# Nanobody swaps against an archaeal histidine triad protein

The target is a histidine triad (HIT) protein from Archaea, or possibly one domain of it. HIT proteins are a widespread family known for binding nucleotides.

Target sequence: MEDCVFCKIIKNKIPAIKVYEDDEVLAILDVRPATKHGGHTLVMPKEHFELITDLPDDLLKKLSLVIKKISKALLKFGNGLNILQNNKKYAGQVIPHVHFHLIPRFENDNVKVEKWVVNEYREGEIEKTASKIKSLLK

The binder is a nanobody (VHH) of 118 residues, with three variable loops called CDR1, CDR2 and CDR3.

Starting sequence: EVQLVESGGGLVQPGGSLRLSCAASDYISSFDAVGWYRQAPGKGREFVAAILTGGYKQYADSVKGRFTISRDNSKNTVYLQMNSLRAEDTAVYYCAAGRGYPNYLAYWGQGTQVTVSS

Here is the predicted structure of the unmutated complex.
Amino acid sequence: MEDCVFCKIIKNKIPAIKVYEDDEVLAILDVRPATKHGGHTLVMPKEHFELITDLPDDLLKKLSLVIKKISKALLKFGNGLNILQNNKKYAGQVIPHVHFHLIPRFENDNVKVEKWVVNEYREGEIEKTASKIKSLLK
Amino acid sequence: EVQLVESGGGLVQPGGSLRLSCAASDYISSFDAVGWYRQAPGKGREFVAAILTGGYKQYADSVKGRFTISRDNSKNTVYLQMNSLRAEDTAVYYCAAGRGYPNYLAYWGQGTQVTVSS
């Protein structure tokens, strides 16, 4: 995509700090890391896909293996790890090119990854919700 | 609003040198990327050099060894030292800067002309 910042980085049209690269996958450092310790890594396919559901199966498998490899390194870098992949605006996707945030975590790092108020199902509604999701899988 | 103002362009003979300056209206140290692009007549803008977060410098292959990027945070200025200039370096040179990937290279200067001609 001509106006996608990640596509431009992949084509070497704009600079980035690369930590892994093969024919299909690129990993770069986020320039605004979630913690002051750094190491916040973005892992992405080189081919432009907007949503995780758009990824070909073989590419998704390849991405998962690269994410595992990088995660092993980041668990030595930090004391924990979050892996986040956002799809669409309301889930926080700002750049419409699939990318996985790999965020090394540290004691007292002040990162707030999960910040939701828990909710409860009304009687019978959990079963209805499950049925609806099952029907959408078809 | 961030403003970037380039200066130092001009006419130079092949083999000569020029130093471009880019003055920023905001703290240059607050940008995660700041650098230089150029556009020759009839061509798209192309990457020349940048300073990334942490002071990491990157150059286009066509200028490595001839161009040097630097910055002076106290003057809010980024410099491009251009040595051993060639005719193919003739272009409008633009300063660009940004913060974070959504706004990477969001701010652009108006450009300064560099002409390398015998």

The target's site includes Val5, Phe6 and Ile9 in helices, and Ile28, Leu29 and Leu42 in strands. Loops supply Lys13 through Ile17, Asp30 through Arg32, Val94 and Ile95. Numbering is sequential along each chain and follows no antibody scheme.

All structures and binding outcomes here come from computation, and none is an experimental measurement. Each design is made from and compared with the template, meaning the best sequence so far. The first template is the starting nanobody, which the model cannot place reliably on the target.

## Design 1: R99A

What happens when the binder's Arg99, in CDR3, becomes alanine?

Result: The modelled interaction gets weaker. The swap trades a long, positive side chain for a methyl group. Neither version has a dependable position on the target, so no particular contact explains the loss. Arg99 stays.

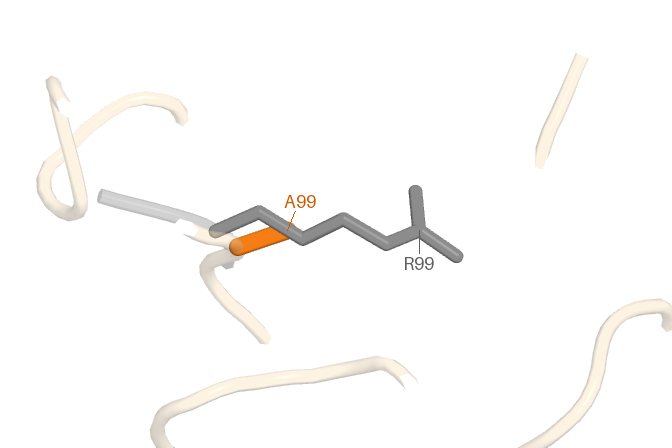
R99A, with the old binder laid onto the new pose and no target residue near enough to draw; close-ups show old side chains in gray, new ones in orange and target residues in blue. Only one of the repeated predictions is pictured each time, with dashes for its possible hydrogen bonds; the text counts only contacts that most of the models share.

## Design 2: L52K

How does lysine fare in place of the binder's Leu52, in CDR2?

Result: This design scores below the template. A hydrophobic side chain gives way to a charged one, which is generally costlier to bury. That may matter here, but placement is uncertain before and after the swap. The template keeps Leu52.

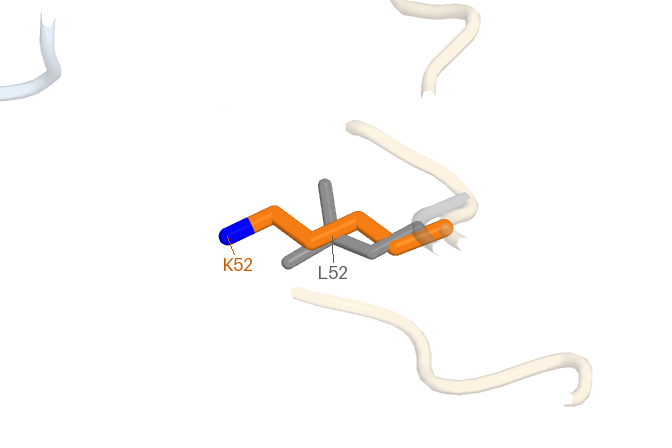
L52K, with the old binder laid onto the new pose and no target residue within drawing range.

## Design 3: Q58R

What follows when the binder's Gln58, also in CDR2, becomes arginine?

Result: The modelled interaction is essentially unchanged. Arginine adds length and a positive charge to a polar position, and the nanobody still finds no clear way to sit on the target. Gln58 is retained.

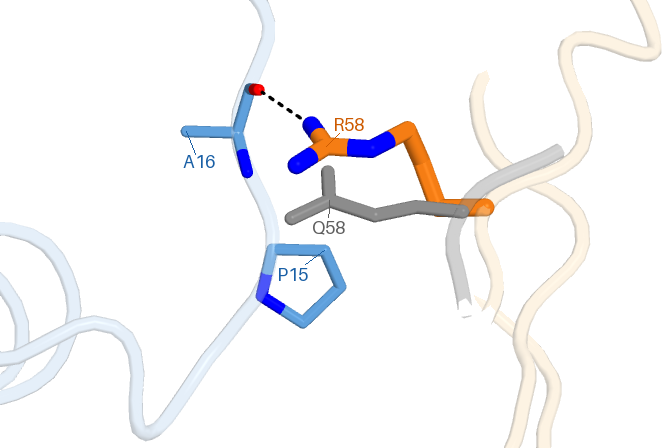
Q58R, shown with the target's Pro15 and Ala16.

## Design 4: G100E and Y101N

What if the binder's CDR3 takes glutamate for Gly100 and asparagine for Tyr101?

Result: The modelled interface deteriorates. One swap puts a charge where there was no side chain, and the other replaces an aromatic ring with a small amide. With the swaps made together and both poses uncertain, neither can be singled out. Both are dropped.

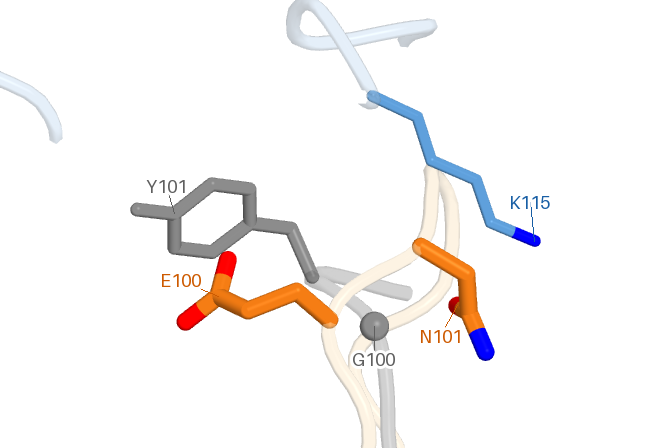
G100E and Y101N, shown with the target's Lys115 and with the old binder laid onto the new pose.

## Design 5: S30T

How does the binder respond to threonine in place of Ser30, in CDR1?

Result: The design scores about level with the template. Threonine keeps the hydroxyl and adds a methyl group, a modest change that leaves the binding arrangement unresolved. Ser30 remains.

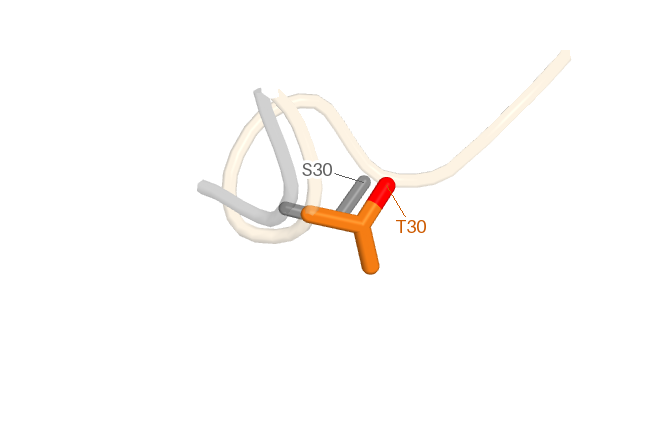
S30T, with no target residue close enough to appear.

## Design 6: L105T

What does threonine do in place of the binder's Leu105, in CDR3?

Result: It makes the modelled interaction weaker. Threonine is shorter and more polar, so lost hydrophobic surface is a possible cause, though neither version docks reliably enough to tell. Leu105 stays.

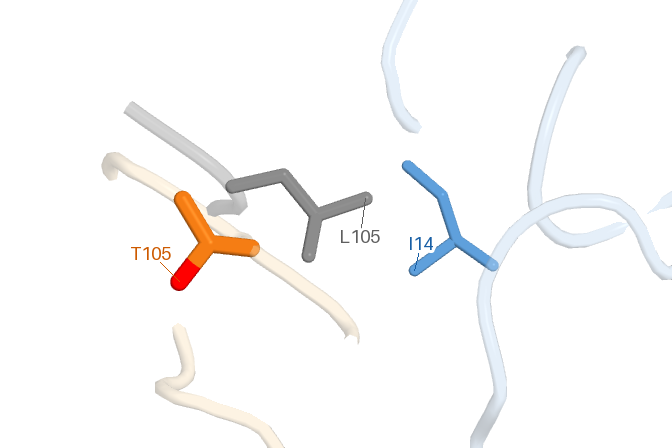
L105T, shown with the target's Ile14.

## Design 7: A33L and P102A

What happens when the binder's Ala33 in CDR1 becomes leucine and Pro102 in CDR3 becomes alanine?

Result: The modelled interface improves greatly. For the first time, the nanobody takes up a well-defined position. Its Leu33 rests against the target's Pro15, while its Ala102 lightly brushes the target's Val94 and Ile95.

Leucine reaches farther than alanine and offers a nonpolar surface suited to a proline ring. Removing the binder's own proline may also let CDR3 adopt a better-fitting shape. Either or both could account for the gain, and both swaps enter the template.

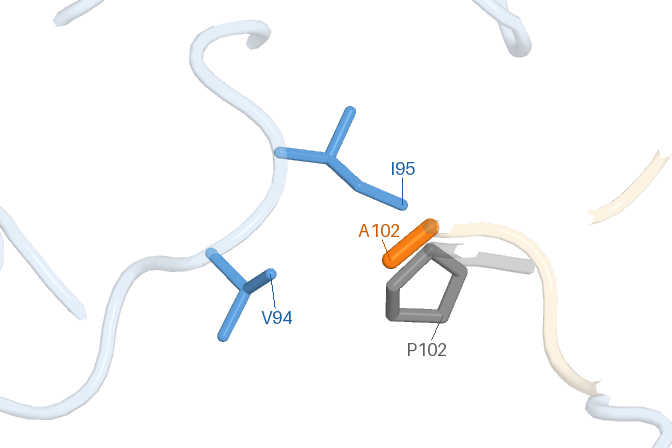
P102A, shown with the target's Val94 and Ile95.

## Design 8: G100I

How does isoleucine fare in place of the binder's Gly100, in CDR3?

Result: This design scores far below the template. Gly100 lies in glancing contact with the target's Val31 and Arg32, and with isoleucine there the model can no longer place the nanobody with confidence. The position probably has little room, or needs a backbone shape that favors glycine. Either idea also fits the paired design that put glutamate here. Gly100 is kept.

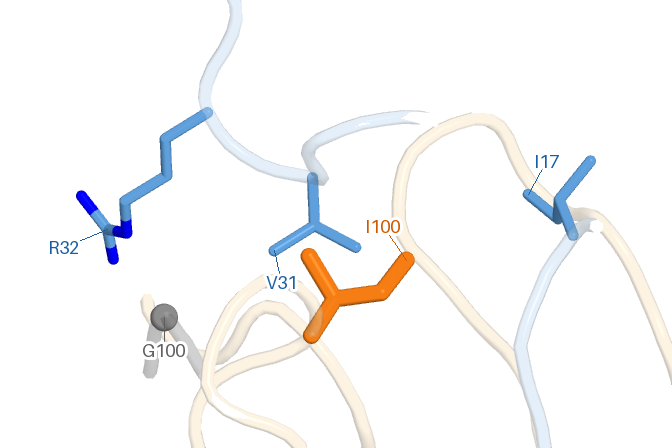
G100I, with the variant laid onto the earlier design's pose beside the target's Ile17, Val31 and Arg32.

## Design 9: Y104I

What follows when the binder's Tyr104, in CDR3, becomes isoleucine?

Result: The modelled interaction gets stronger. Tyrosine lies against the target's Val5, Ile14 and Val31, whereas isoleucine keeps only Ile14. Nearby, the binder's Ala102 now settles firmly against the target's Ile95.

The smaller side chain may let the loop seat better while remaining a good hydrophobic partner for Ile14. A residue can thus touch less of the target and still benefit the modelled interface. Ile104 joins the template.

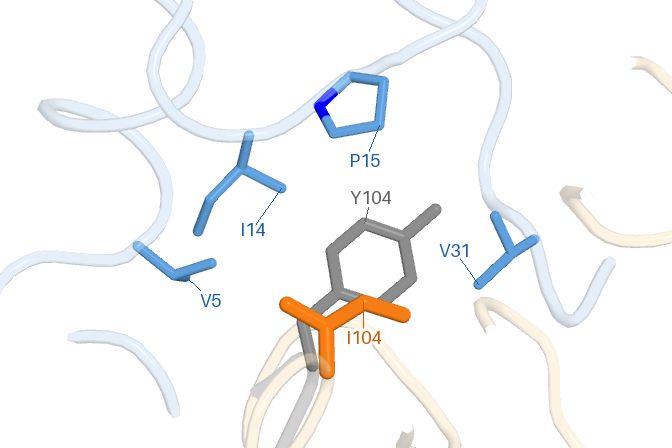
Y104I, shown with the target's Val5, Ile14, Pro15 and Val31.

## Design 10: Y101F

What if phenylalanine replaces the binder's Tyr101, in CDR3?

Result: The modelled interaction becomes much weaker. Both rings nestle among the target's Phe6, Ile9, Ile28, Asp30, Val31 and Leu42. Tyrosine also forms a hydrogen bond to the backbone of the target's Leu29, which phenylalanine lacks, and the binder's Ala102 loses its hold on Ile95.

The two side chains differ only by a hydroxyl, so the missing hydrogen bond is the likely cause. A backbone polar group in a largely hydrophobic pocket is costly to cover without a partner. Tyr101 stays.

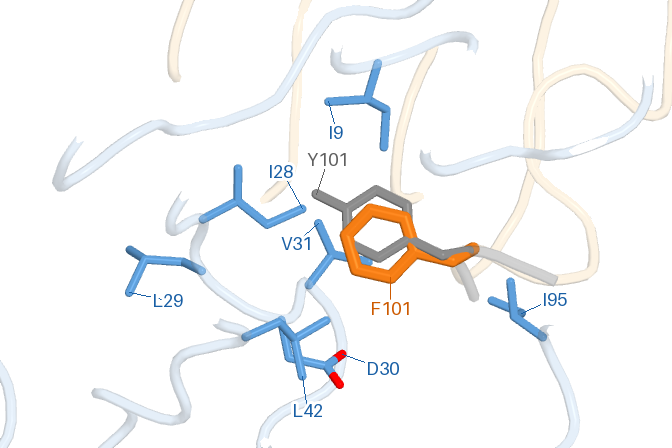
Y101F, shown with the target's Ile9, Ile28, Leu29, Asp30, Val31, Leu42 and Ile95.

## Design 11: L33V and N103D

What happens when the binder's Leu33 in CDR1 becomes valine and Asn103 in CDR3 becomes aspartate?

Result: The modelled interface deteriorates sharply. The shorter valine only grazes the target's Pro15, where leucine fits snugly. Position 103 makes no lasting contact with the target in either form, and the binder's Ala102 slips from Ile95.

Reduced reach at position 33 is a plausible cause, but the new negative charge could also disturb CDR3. Neither swap is carried forward.

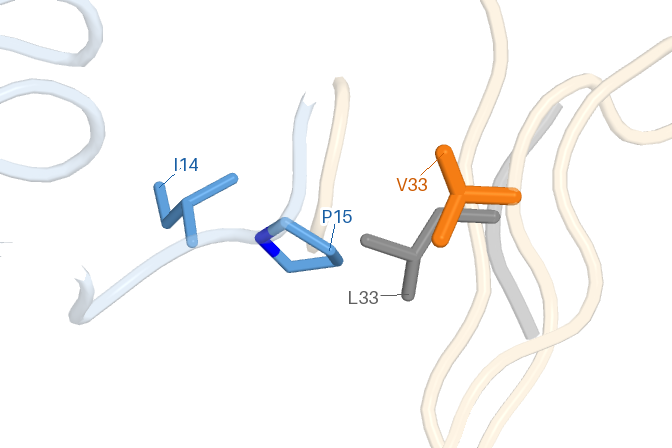
L33V, shown with the target's Ile14 and Pro15.

## Design 12: L52W and Y56G

How does the binder fare with tryptophan for Leu52 and glycine for Tyr56, both in CDR2?

Result: It scores far below the template. Tryptophan keeps leucine's contacts with the target's Pro15, Ala16 and Ile17 and extends to Val31, while the binder's Thr53 loses its own contact with Val31. Glycine gives up the contact that Tyr56 makes with Ile17.

The large ring may crowd Thr53 aside, and removing tyrosine may leave Ile17 less well covered. Their shares of the loss cannot be separated, and the template is unchanged.

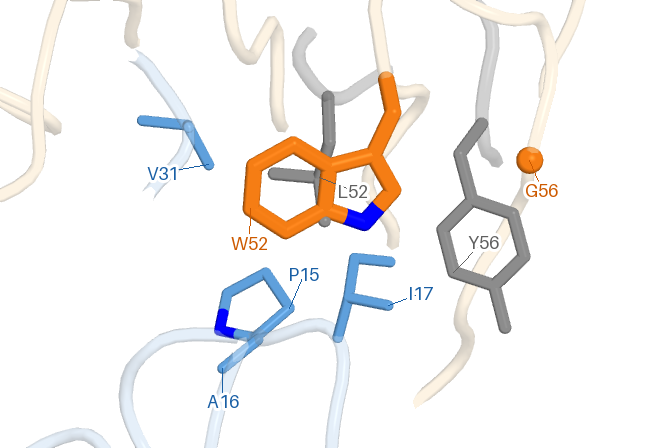
L52W and Y56G, shown with the target's Pro15, Ala16, Ile17 and Val31.

## Design 13: D32W

What does tryptophan do in place of the binder's Asp32, in CDR1?

Result: The modelled interaction gets far weaker. Aspartate sits against the target's Val31 and Arg32 and forms a salt bridge with that arginine. With tryptophan, the nanobody no longer has a reliable pose. Lost charge, added bulk or both could be responsible. Asp32 is retained.

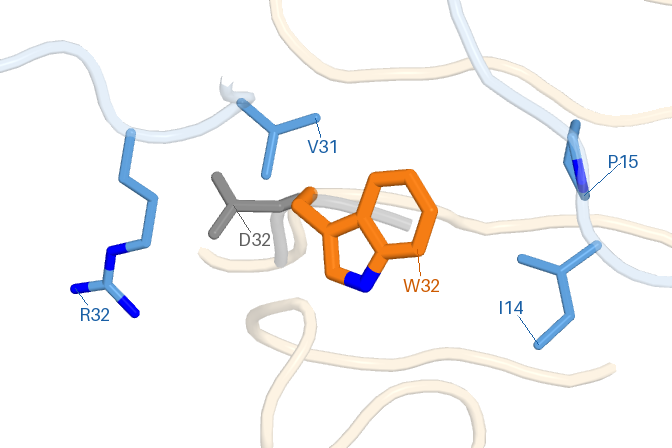
D32W, shown with the target's Ile14, Pro15, Val31 and Arg32.

## Design 14: D32I

What does isoleucine do in place of the binder's Asp32?

Result: Here the modelled interface deteriorates markedly. Isoleucine still touches the target's Val31 and Arg32, but it cannot form the salt bridge. The binder's Ala102 loses Ile95, and its Arg99 no longer sits close to the target's Arg32. Separating those positive charges does not make up for the loss.

Tryptophan and isoleucine differ in size but both lack a negative charge, which suggests that the charge matters here. Asp32 stays.

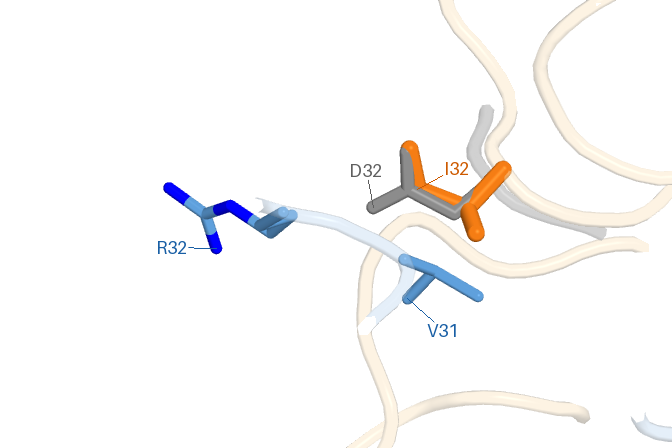
D32I, shown with the target's Val31 and Arg32.

## Design 15: Y101W

What follows when the binder's Tyr101, in CDR3, becomes tryptophan?

Result: The design scores above the template. Like tyrosine, tryptophan contacts the target's Phe6, Ile9, Ile28, Asp30 and Val31 and hydrogen-bonds to the Leu29 backbone. It gains Ala16 and gives up Leu42.

Its ring NH can donate a hydrogen bond much as tyrosine's hydroxyl does, and its broader ring may fill the pocket better. The pocket appears to favor a ring and a donor together, since phenylalanine offers only the ring and the asparagine tried earlier offers no ring. Trp101 is carried forward.

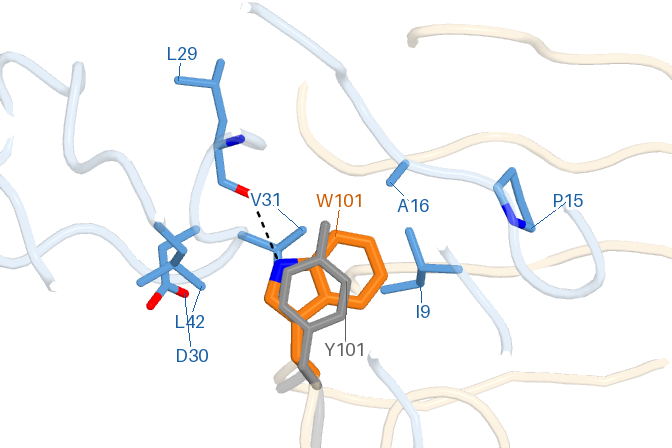
Y101W, shown with the target's Ile9, Pro15, Ala16, Leu29, Asp30, Val31 and Leu42.

## The final design

Design 15 is the best overall. It carries A33L, Y101W, P102A and Y104I, scores far above the starting nanobody and has a confidently predicted interface.

Final sequence: EVQLVESGGGLVQPGGSLRLSCAASDYISSFDLVGWYRQAPGKGREFVAAILTGGYKQYADSVKGRFTISRDNSKNTVYLQMNSLRAEDTAVYYCAAGRGWANILAYWGQGTQVTVSS

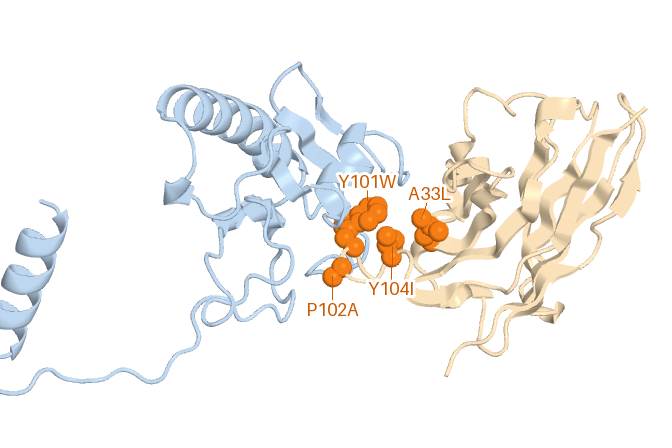
The whole final complex, with the target in pale blue, the binder in pale orange and side chains that differ from the start as orange spheres.

## What this target wants from a binder

The predictions favor a large aromatic side chain with a hydrogen-bond donor at binder position 101, filling the hydrophobic pocket and reaching the target's Leu29 backbone. Tryptophan does best, followed by tyrosine. They also favor aspartate at binder position 32, paired with the target's Arg32. The binder's Arg99 lies against that same arginine despite the like charge, and alanine is a poorer choice there in the starting design.

Along the target's loop from Lys13 to Ile17, the favored partners are mostly hydrophobic. The binder's Ile104 and Leu105 meet Ile14, its Leu33, Phe47 and Gln58 meet Pro15, and its Leu52 spans Pro15 to Ile17. Its framework residue Tyr37 hydrogen-bonds to the Lys13 backbone, and its Thr53 covers the target's Val31.

Beside binder position 101, the predictions favor small residues: glycine at 100 and alanine at 102, the latter resting on the target's Ile95. They disfavor bulk at 100, a ring with no donor at 101, hydrophobic replacements for Asp32, lysine at 52 and threonine at 105. Shortening Leu33, enlarging Leu52 and removing Tyr56 also call for caution, although each is tested only alongside another swap.